The target was a 2'-5' RNA ligase from Dictyostelia, possibly one domain of it: MNNNNHNNLNKDFKSAIVIVPPQDLLDQVQAIRKQHDKSYERWMPHINLIFPFVKIDQFEEKHEQLQSVLSYFSSFTLVFKEFSNFQHGKSSVIWLKPETPDQPNAINQLQRILETNLPGFDELSNKSEAGFCPHMTVGQSAAGKQTTDKITQFQTDFKPIEFQVKEIYLIHRDGEVPFTIRKTLKLGGSD

The starting design was a 65-residue minibinder: MEIDEDYSEETVAEDIVKEVKKRKFSSREEMRLFAFTLLMPFFSDEEAEDLVYDIVDRLKDMKFD

Structure prediction before any mutation:
């Protein structure tokens, strides 16, 4: 006998729920990613909130379910100004650290609400003992000095990015085609 | 599965292939999701999404119930 609720999880690593900064604020990020991020072609600039997510044929159902919950979560200000990294063995991932000055930990709170309403989709909070770490990847590097040098280079001329997070997105890719936005979830009207 | 701190894509992929071969799966989809969950602690989300296809290719001859 199999446990269909656990083994027949409708997970798809070609689907995610993400924050995406407004397009008109992305030139600096895309310039860095084009030269340094192996994922430049497949992924738009993003912060993952749920990954993997459901298969595309369930997006309509999940959108309806989540939209009612998220209408009660206030929009918030997000700032990118500082680069950091994760070391993964011989390499490191370089990322922009999202800050939410008016509502501390807003991204973590939003992410927890999503996981609570999506039983079994908890890979990101389980990825480390420290729990969910929001980040926007901009590239990869050899670990050590090369990472430190790249962070210093990127940080020197980076102009902080600030925007209101009013919505988040369900994204999906078919085969080798890049991810695209398929559904929009609106956060509650605030301000 | 134990992975040295000084791991690479290749050493993790080799270890994951060994772990997958120790188990039985009902479908290639189930196997692929298992391999993906083993990758996630060691790489960025985007790297794991890319690397799972290399692992699946190494397991193309695997049989399923």
């Amino acid at each position: 006998m199999n446990n269909n609720n656990h083994n027949n999880l409708n997970k798809d690593f070609k689907s995610a729920i993400v924050i995406v900064p407004p397009q008109d604020l992305l030139d600096q990020v895309q310039a860095i990613r084009k030269q340094h991020d192996k994922s430049y072609e497949r992924w738009m600039p993003h912060i993952n909130l749920i990954f993997p997510f459901v298969k595309i044929d369930q997006f309509e159902e999940k959108h309806e379910q989540l939209q009612s919950v998220l209408s009660y979560f206030s929009s918030f200000t997000l700032v990118f100004k500082e680069f950091s990294n994760f070391q993964h063995g011989k390499s490191s991932v370089i990322w922009l650290k999202p800050e939410t000055p008016d509502q501390p930990n807003a991204i973590n709170q939003l992410q927890r609400i999503l996981e609570t309403n999506l039983p079994g989709f908890d890979e990101l909070s389980n990825k480390s003992e420290a729990g969910f770490c929001p980040h926007m990847t901009v590239g990869q590097s050899a670990a050590g000095k090369q990472t430190t040098d790249k962070i210093t280079q990127f940080q020197t001329d980076f102009k902080p990015i600030e925007f209101q997070v009013k919505e988040i997105y369900l994204i999906h890719r078919d085969g080798e085609v890049p991810f695209t936005i398929r559904k929009t979830l609106k956060l509650g009207g605030s301000d | 599965m134990e992975i040295d701190e000084d791991y690479s894509e290749e050493t993790v992929a080799e270890d994951i292939v060994k772990e997958v071969k120790k188990r039985k799966f009902s479908s290639r989809e189930e196997m692929r999701l298992f391999a993906f969950t083993l990758l996630m602690p060691f790489f960025s989300d985007e790297e794991a999404e890319d690397l799972v296809y290399d692992i699946v290719d190494r397991l193309k001859d695997m049989k399923f119930d």

All structures and outcomes described here came from model predictions, and none from experiment.

The site offered a nonpolar patch, target F13, F51 and P52, which F36 on the binder's second helix covered. Beside it lay a polar region around target W43, H46, N48 and H135, together with the basic residues K14, R42, K127 and R173. The binder's third helix faced this region with the acids D45, E46, E49 and D50, while binder Y7 lay along the target loop from H88 to K90.

## Candidate 1

D6G, F36W, E49Y and Y53F went into the starting design and were flagged for a large predicted loss of affinity. No reliable complex emerged, leaving only the old contacts as evidence. Binder E49 had formed salt bridges with target K14, R42 and R173, which tyrosine could not replace. The larger tryptophan may also have fitted poorly where binder F36 had met the nonpolar patch. The start remained the working design.

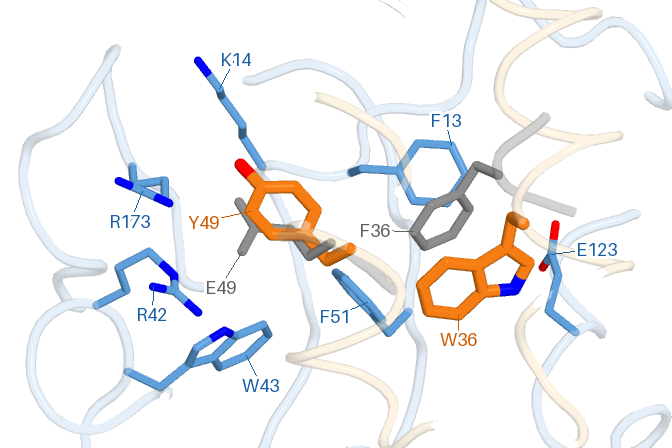
Binder swaps E49Y and F36W, with old side chains in gray, new ones in orange, and target residues including F13, R42, F51 and R173 in blue. Each close-up shows one of several predicted models, with close polar atoms joined by dashes; the description keeps to bonds found in a majority of the models.

## Candidate 2

All told, the L33W, S44W and E46D variant was predicted to bind more weakly. Both tryptophans widened their reach, binder W33 adding target H6, F13 and P52, and binder W44 adding target F86, K127 and H135. However, position 44 lost its backbone hydrogen bond to target H88, the shortened D46 sat near the like charge of target D37, and binder D45 lost its salt bridge to target K127. The added bulk apparently did not repay the disturbed polar contacts, and the swaps were dropped.

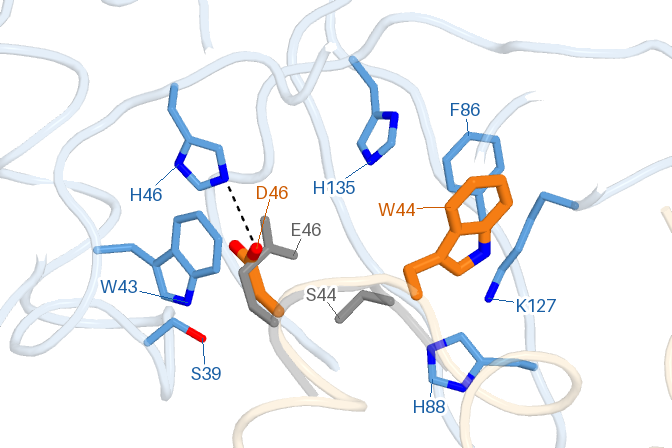
Binder swaps E46D and S44W among target S39, W43, H46, F86, H88, K127 and H135.

## Candidate 3

With D4P, E29D and L33I, the modelled interaction kept roughly the strength of the working design. Binder position 4 had no lasting contact in either form. Binder D29 preserved the salt bridge to target K55, and I33 still lay against target K11 while adding N8. Charge and nonpolar character were conserved at these contacts, which probably explained the tie. The working design stayed as it was.

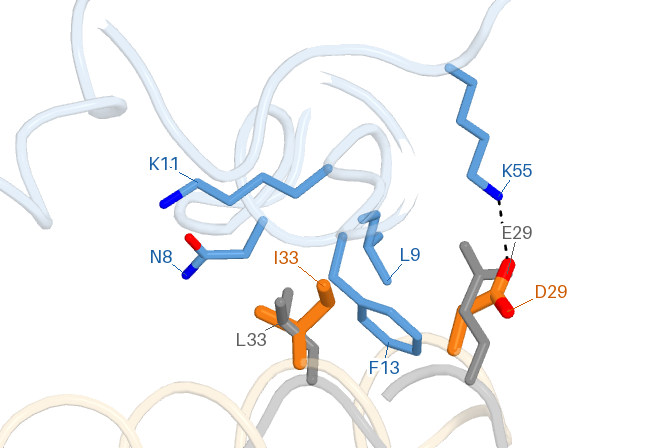
Binder swaps L33I and E29D near target N8, K11, F13 and K55.

## Candidate 4

What E29P, L33G and E49K produced was much weaker predicted binding. The binder could not be placed with confidence. Lysine at 49 reversed a charge that had paired with target K14, R42 and R173, making repulsion a likely cause. Proline and glycine also removed the side chains that had met target K55 and K11, and could have unsettled the second helix. None was kept.

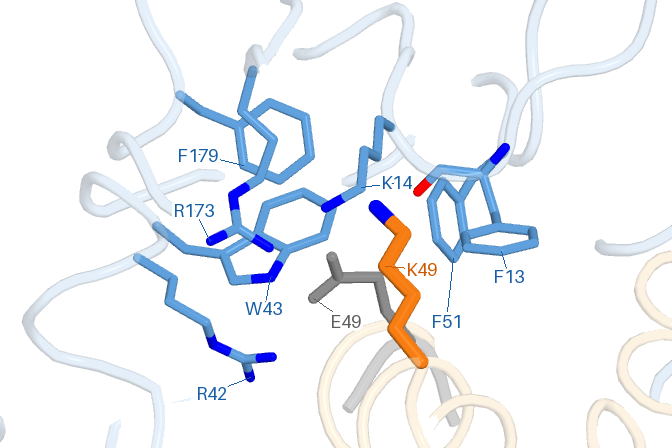
Binder swap E49K, laid onto the earlier design's pose, near target K14, R42, W43 and R173.

## Candidate 5

The computed affinity with M40L, F42I, F43L and Y53L trailed far behind that of the working design. There was no dependable pose to inspect. Binder Y53 had rested on target F13 and K14 and hydrogen-bonded to K14, so losing its ring and hydroxyl was one plausible cost. Binder M40 had touched target E123, whereas F42 only grazed target H88 and F43 made a backbone hydrogen bond to target K127. The effects could not be separated, and the set was discarded.

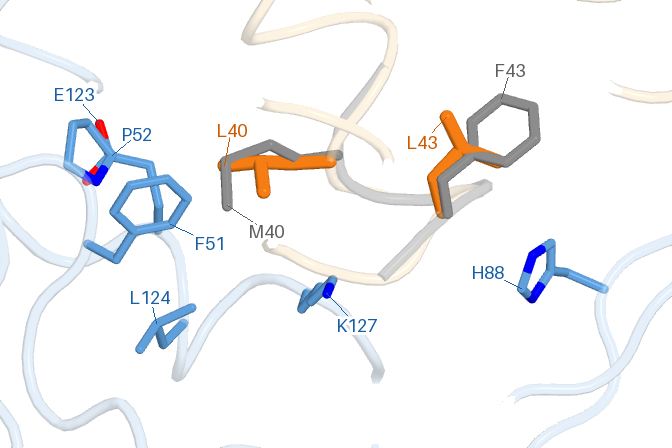
Binder swaps M40L and F43L beside target P52, H88, E123 and K127.

## Candidate 6

Taken as a whole, the T37L, D45E and E49D variant was expected to bind more tightly than the working design. Binder L37 settled against target E123, where threonine had made no lasting contact, although binder M40 gave up its own packing there. The longer E45 retained target N48, F51 and K127, and also reached L124 and hydrogen-bonded to H135. The shorter D49 let go of target K14 and F51, but kept salt bridges to R42 and R173 and gained hydrogen bonds to W43 and, through backbone, R42.

Nearby, binder E46 and Y53 gained hydrogen bonds to target N48 and R173, respectively. Keeping the acids while changing their reach seemed to suit the polar region, though no single swap could be credited. This became the working design.

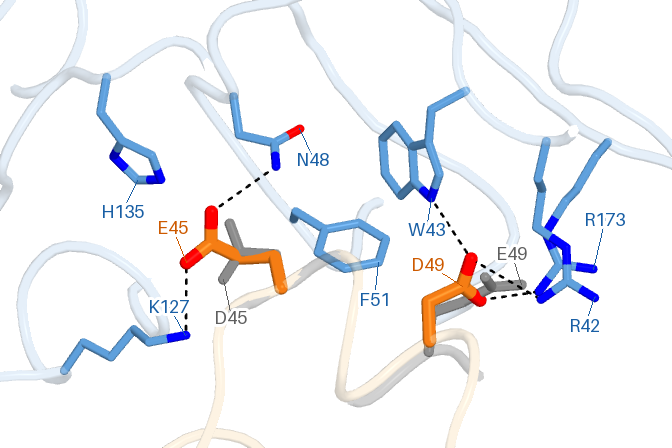
Binder swaps E49D and D45E among target R42, W43, N48, K127, H135 and R173.

## Candidate 7

F36Y, E47S and V52I drew a flag for a large predicted drop in affinity. Binder Y36 still met target F13 and F51 but no longer P52, and both I52 and the unchanged Y53 came away from target F13. Binder E47 had hydrogen-bonded to target H88 and leaned on Q140, whereas serine only brushed Q140. Poorer coverage of the nonpolar patch was a reasonable explanation, despite the modest chemical changes there. The swaps were not retained.

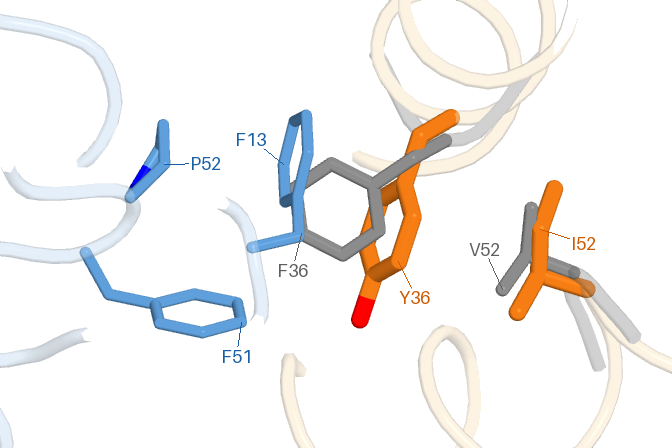
Binder swaps F36Y and V52I with target F13, F51 and P52.

## Candidate 8

Overall, the E45W, E47M and Y53D variant bound far more weakly in the model. Binder W45 contacted target W43, H46, N48, F51 and L124, but lacked glutamate's hydrogen bonds and its salt bridge to K127. Binder M47 traded a hydrogen bond to target H88 for packing against H88 and V93. Binder D53 paired with target R42 while giving up tyrosine's contacts with F13, R173 and E176. The salt bridges to target K38 and K55 also disappeared. Bulk at 45 seemed a poor substitute for polar pairing, and the working design stood.

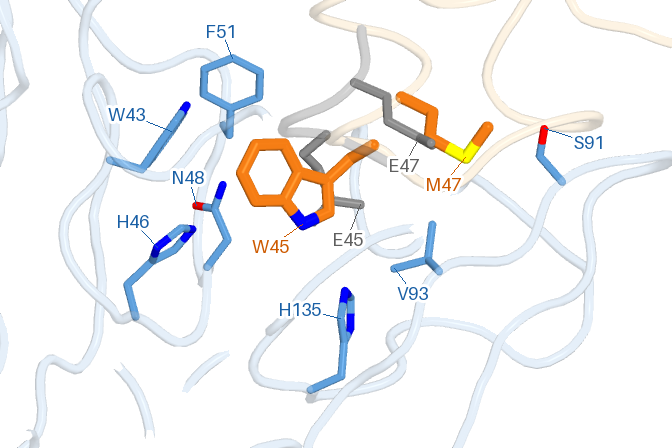
Binder swaps E45W and E47M near target W43, H46, N48, F51 and V93.

## Candidate 9

With D6R, L37I and E45D, the predicted interaction lost strength against the working design. Returning binder position 45 to aspartate removed its contacts with target H135 and L124, consistent with a need for glutamate's length. Binder R6 also left target K90, perhaps through charge repulsion, and neighbouring Y7 lost its backbone hydrogen bond to that lysine. Binder I37 added packing against target N5 and P52, evidently without making up the difference. Nothing was carried forward.

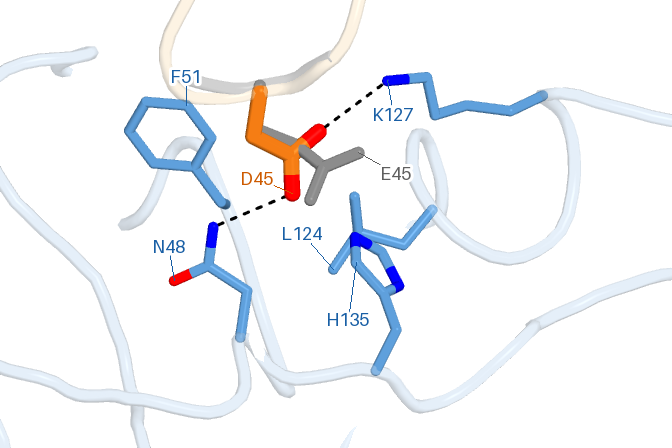
Binder swap E45D with target N48, F51, L124, K127 and H135.

## Candidate 10

M40L, F43Q, E47M and D50E together produced tighter predicted binding. Binder E50 formed a salt bridge with target R42, which the shorter aspartate had only grazed. Binder L40 added packing against target E123, and positions 40 and 43 both kept their backbone hydrogen bonds to target K127. Binder M47 gave up the hydrogen bond to target H88 and lay against K38 and Q140.

Elsewhere, binder L37 reached target P52 and binder E46 hydrogen-bonded to target T137, while binder D6 and E9 loosened from target K90 and K38. Gains at the centre plausibly outweighed those losses at the edge. M40L and E47M had each appeared in a much poorer candidate, a reminder that a group's outcome need not apply to each member. All four swaps entered the working design.

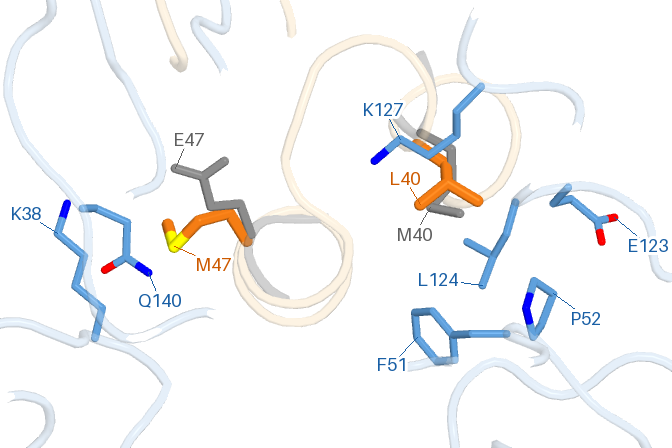
Binder swaps M40L and E47M with target K38, P52, E123, K127 and Q140.

## Candidate 11

The affinity predicted for S8T, T11E and L33I fell far short of the working design's. No trustworthy pose was obtained. Binder S8 had only skimmed target K90, T11 had no stable contact, and L33 had rested on target N8 and K11. Since L33I had been tolerated in candidate 3, the contacts did not explain so large a loss. The swaps were set aside.

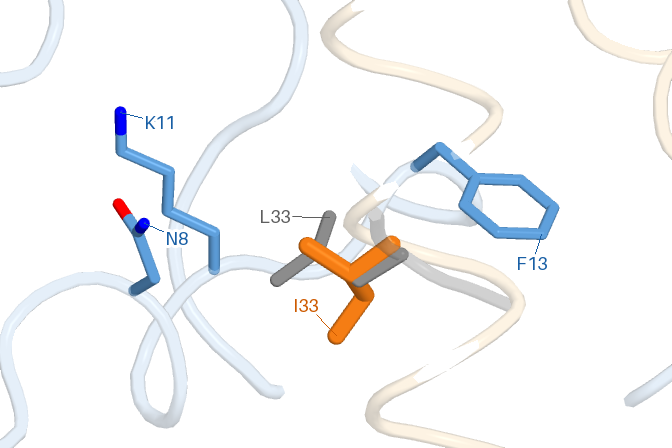
Binder swap L33I, laid onto the earlier design's pose, beside target N8, K11 and F13.

## Candidate 12

Taken together, F36I, L37Q, L40A and Y53R were expected to make binding much less tight. The model did not settle on a complex. The original binder side chains had collectively covered target F13, F51, P52 and E123, and each became smaller or more polar. Arginine at 53 also put a positive charge where tyrosine had hydrogen-bonded to target R173. Lost packing and repulsion may both have contributed, and the working design was unchanged.

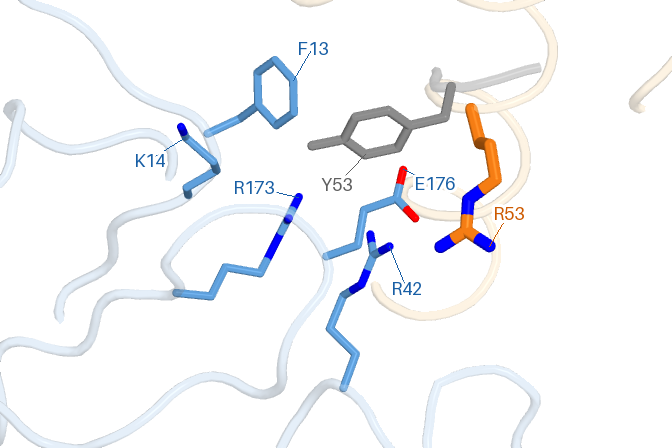
Binder swap Y53R, laid onto the earlier design's pose, near target F13, K14, R42, R173 and E176.

## Candidate 13

The flag on E5P, R32W and L33I was a steep loss of computed affinity. The binder's placement was uncertain. Binder R32 had leaned on target F13, so tryptophan might have crowded that patch, while E5 had scarcely met target G89. L33I was shared with candidate 11, but its companions again prevented a verdict on it. None was adopted.

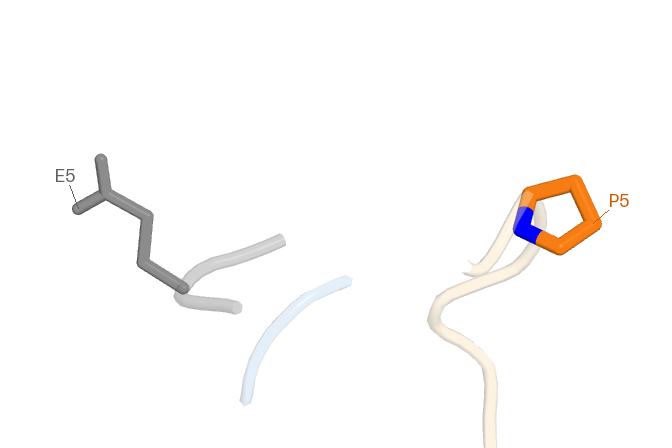
Binder swap E5P, laid onto the earlier design's pose, with no target residue near enough to draw.

## Candidate 14

In sum, the R28K, E29D and L33I variant was modelled as binding far more weakly. It gave no convincing pose, although all the swaps were conservative. Binder R28 had made no lasting target contact, and the other two swaps had preserved contacts with target K55 and K11 in candidate 3. The changed background or an effect on the binder's fold might have mattered, but the contacts offered no answer. The candidate was dropped.

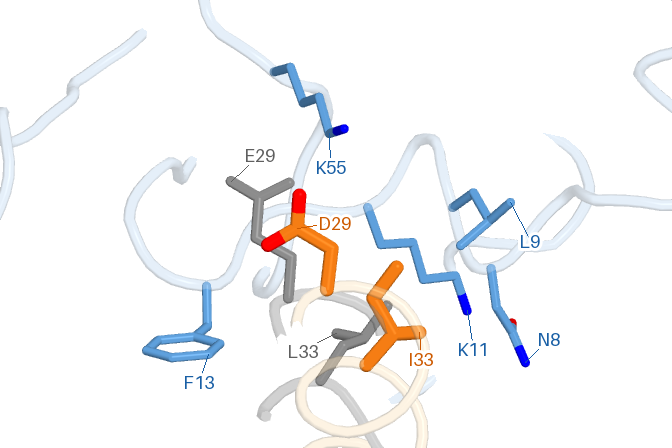
Binder swaps L33I and E29D, laid onto the earlier design's pose, near target N8, K11 and K55.

## Candidate 15

With E9R, L33F, E45D and D49N, the modelled interaction lost much of its strength. No reliable arrangement was found. Asparagine removed the charge by which binder D49 had paired with target R42 and R173, and E45D repeated the shortening that had accompanied loss of the bond to target H135. Binder R9 might also have repelled target K38. Weakened acidic anchoring was a likely contributor, and the working design was retained.

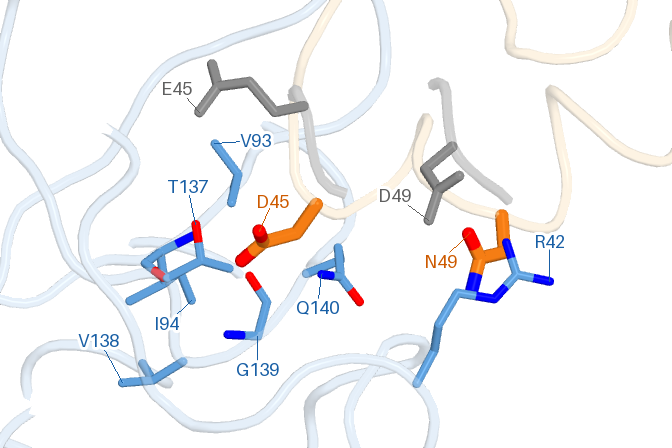
Binder swaps D49N and E45D, laid onto the earlier design's pose, with target R42, V93, T137 and Q140.

## Candidate 16

The expected affinity with D6E, Y7W and F36M lagged far behind that of the working design. The complex could not be modelled confidently. Methionine removed the ring that had covered target F13, F51 and P52, and the swaps at binder 6 and 7 may have disturbed backbone pairing with target K90. These swaps were left out.

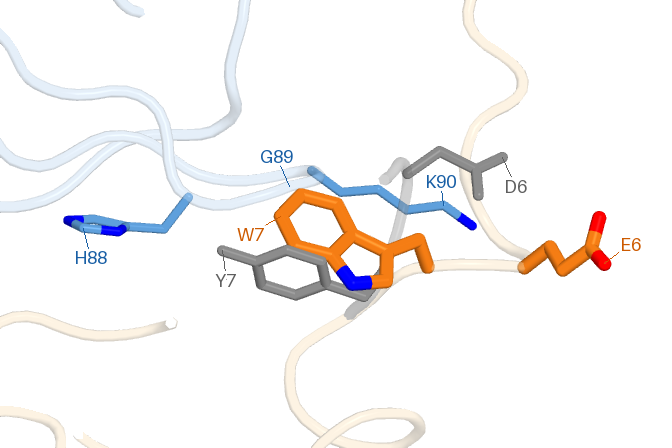
Binder swaps Y7W and D6E, laid onto the earlier design's pose, along target H88, G89 and K90.

## The resulting design

The best design overall was candidate 10: MEIDEDYSEETVAEDIVKEVKKRKFSSREEMRLFAFLLLLPFQSEEMADELVYDIVDRLKDMKFD

It carried T37L, D45E and E49D from candidate 6, plus M40L, F43Q, E47M and D50E. Its interface was confidently modelled, and its predicted binding was far stronger than that of the start.

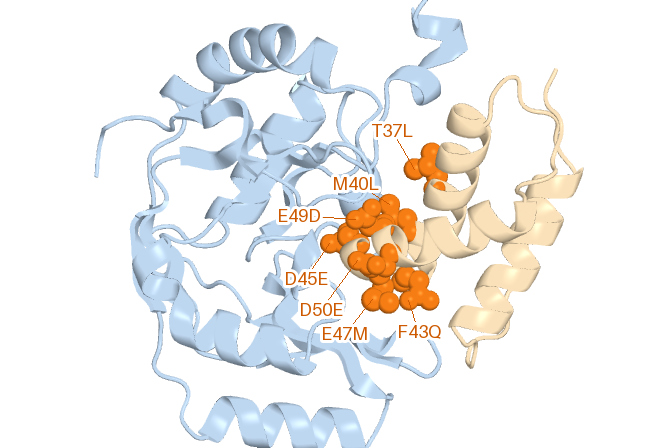
The whole final complex, with the target in pale blue, the binder in pale orange and side chains that differ from the start as orange spheres.

## What the target wanted

The predictions favored an acidic third helix with side chains of suitable length. Glutamate at binder 45 reached target N48, K127 and H135, and glutamate at 46 bonded to target H46, N48 and T137. Aspartate at 49 engaged target R42, W43 and R173, with glutamate at 50 also pairing with R42.

They also favored close nonpolar packing alongside those acids: binder F36 on target F13, F51 and P52, leucines at 37 and 40 by target E123, and binder V52 and Y53 on target F13, with the tyrosine also bonding to target R173. At the margins, the best design kept binder Y7 along target K90, E29 against target K55, L33 against target K11 and M47 against target Q140.

Changes to avoid, on these predictions, were removing or reversing the charge at binder 49, shortening the acids at 45 or 46, trading polar bonds for tryptophan bulk, and replacing F36 or Y53, even with another aromatic. Because every candidate combined several swaps, each of these preferences remained an inference.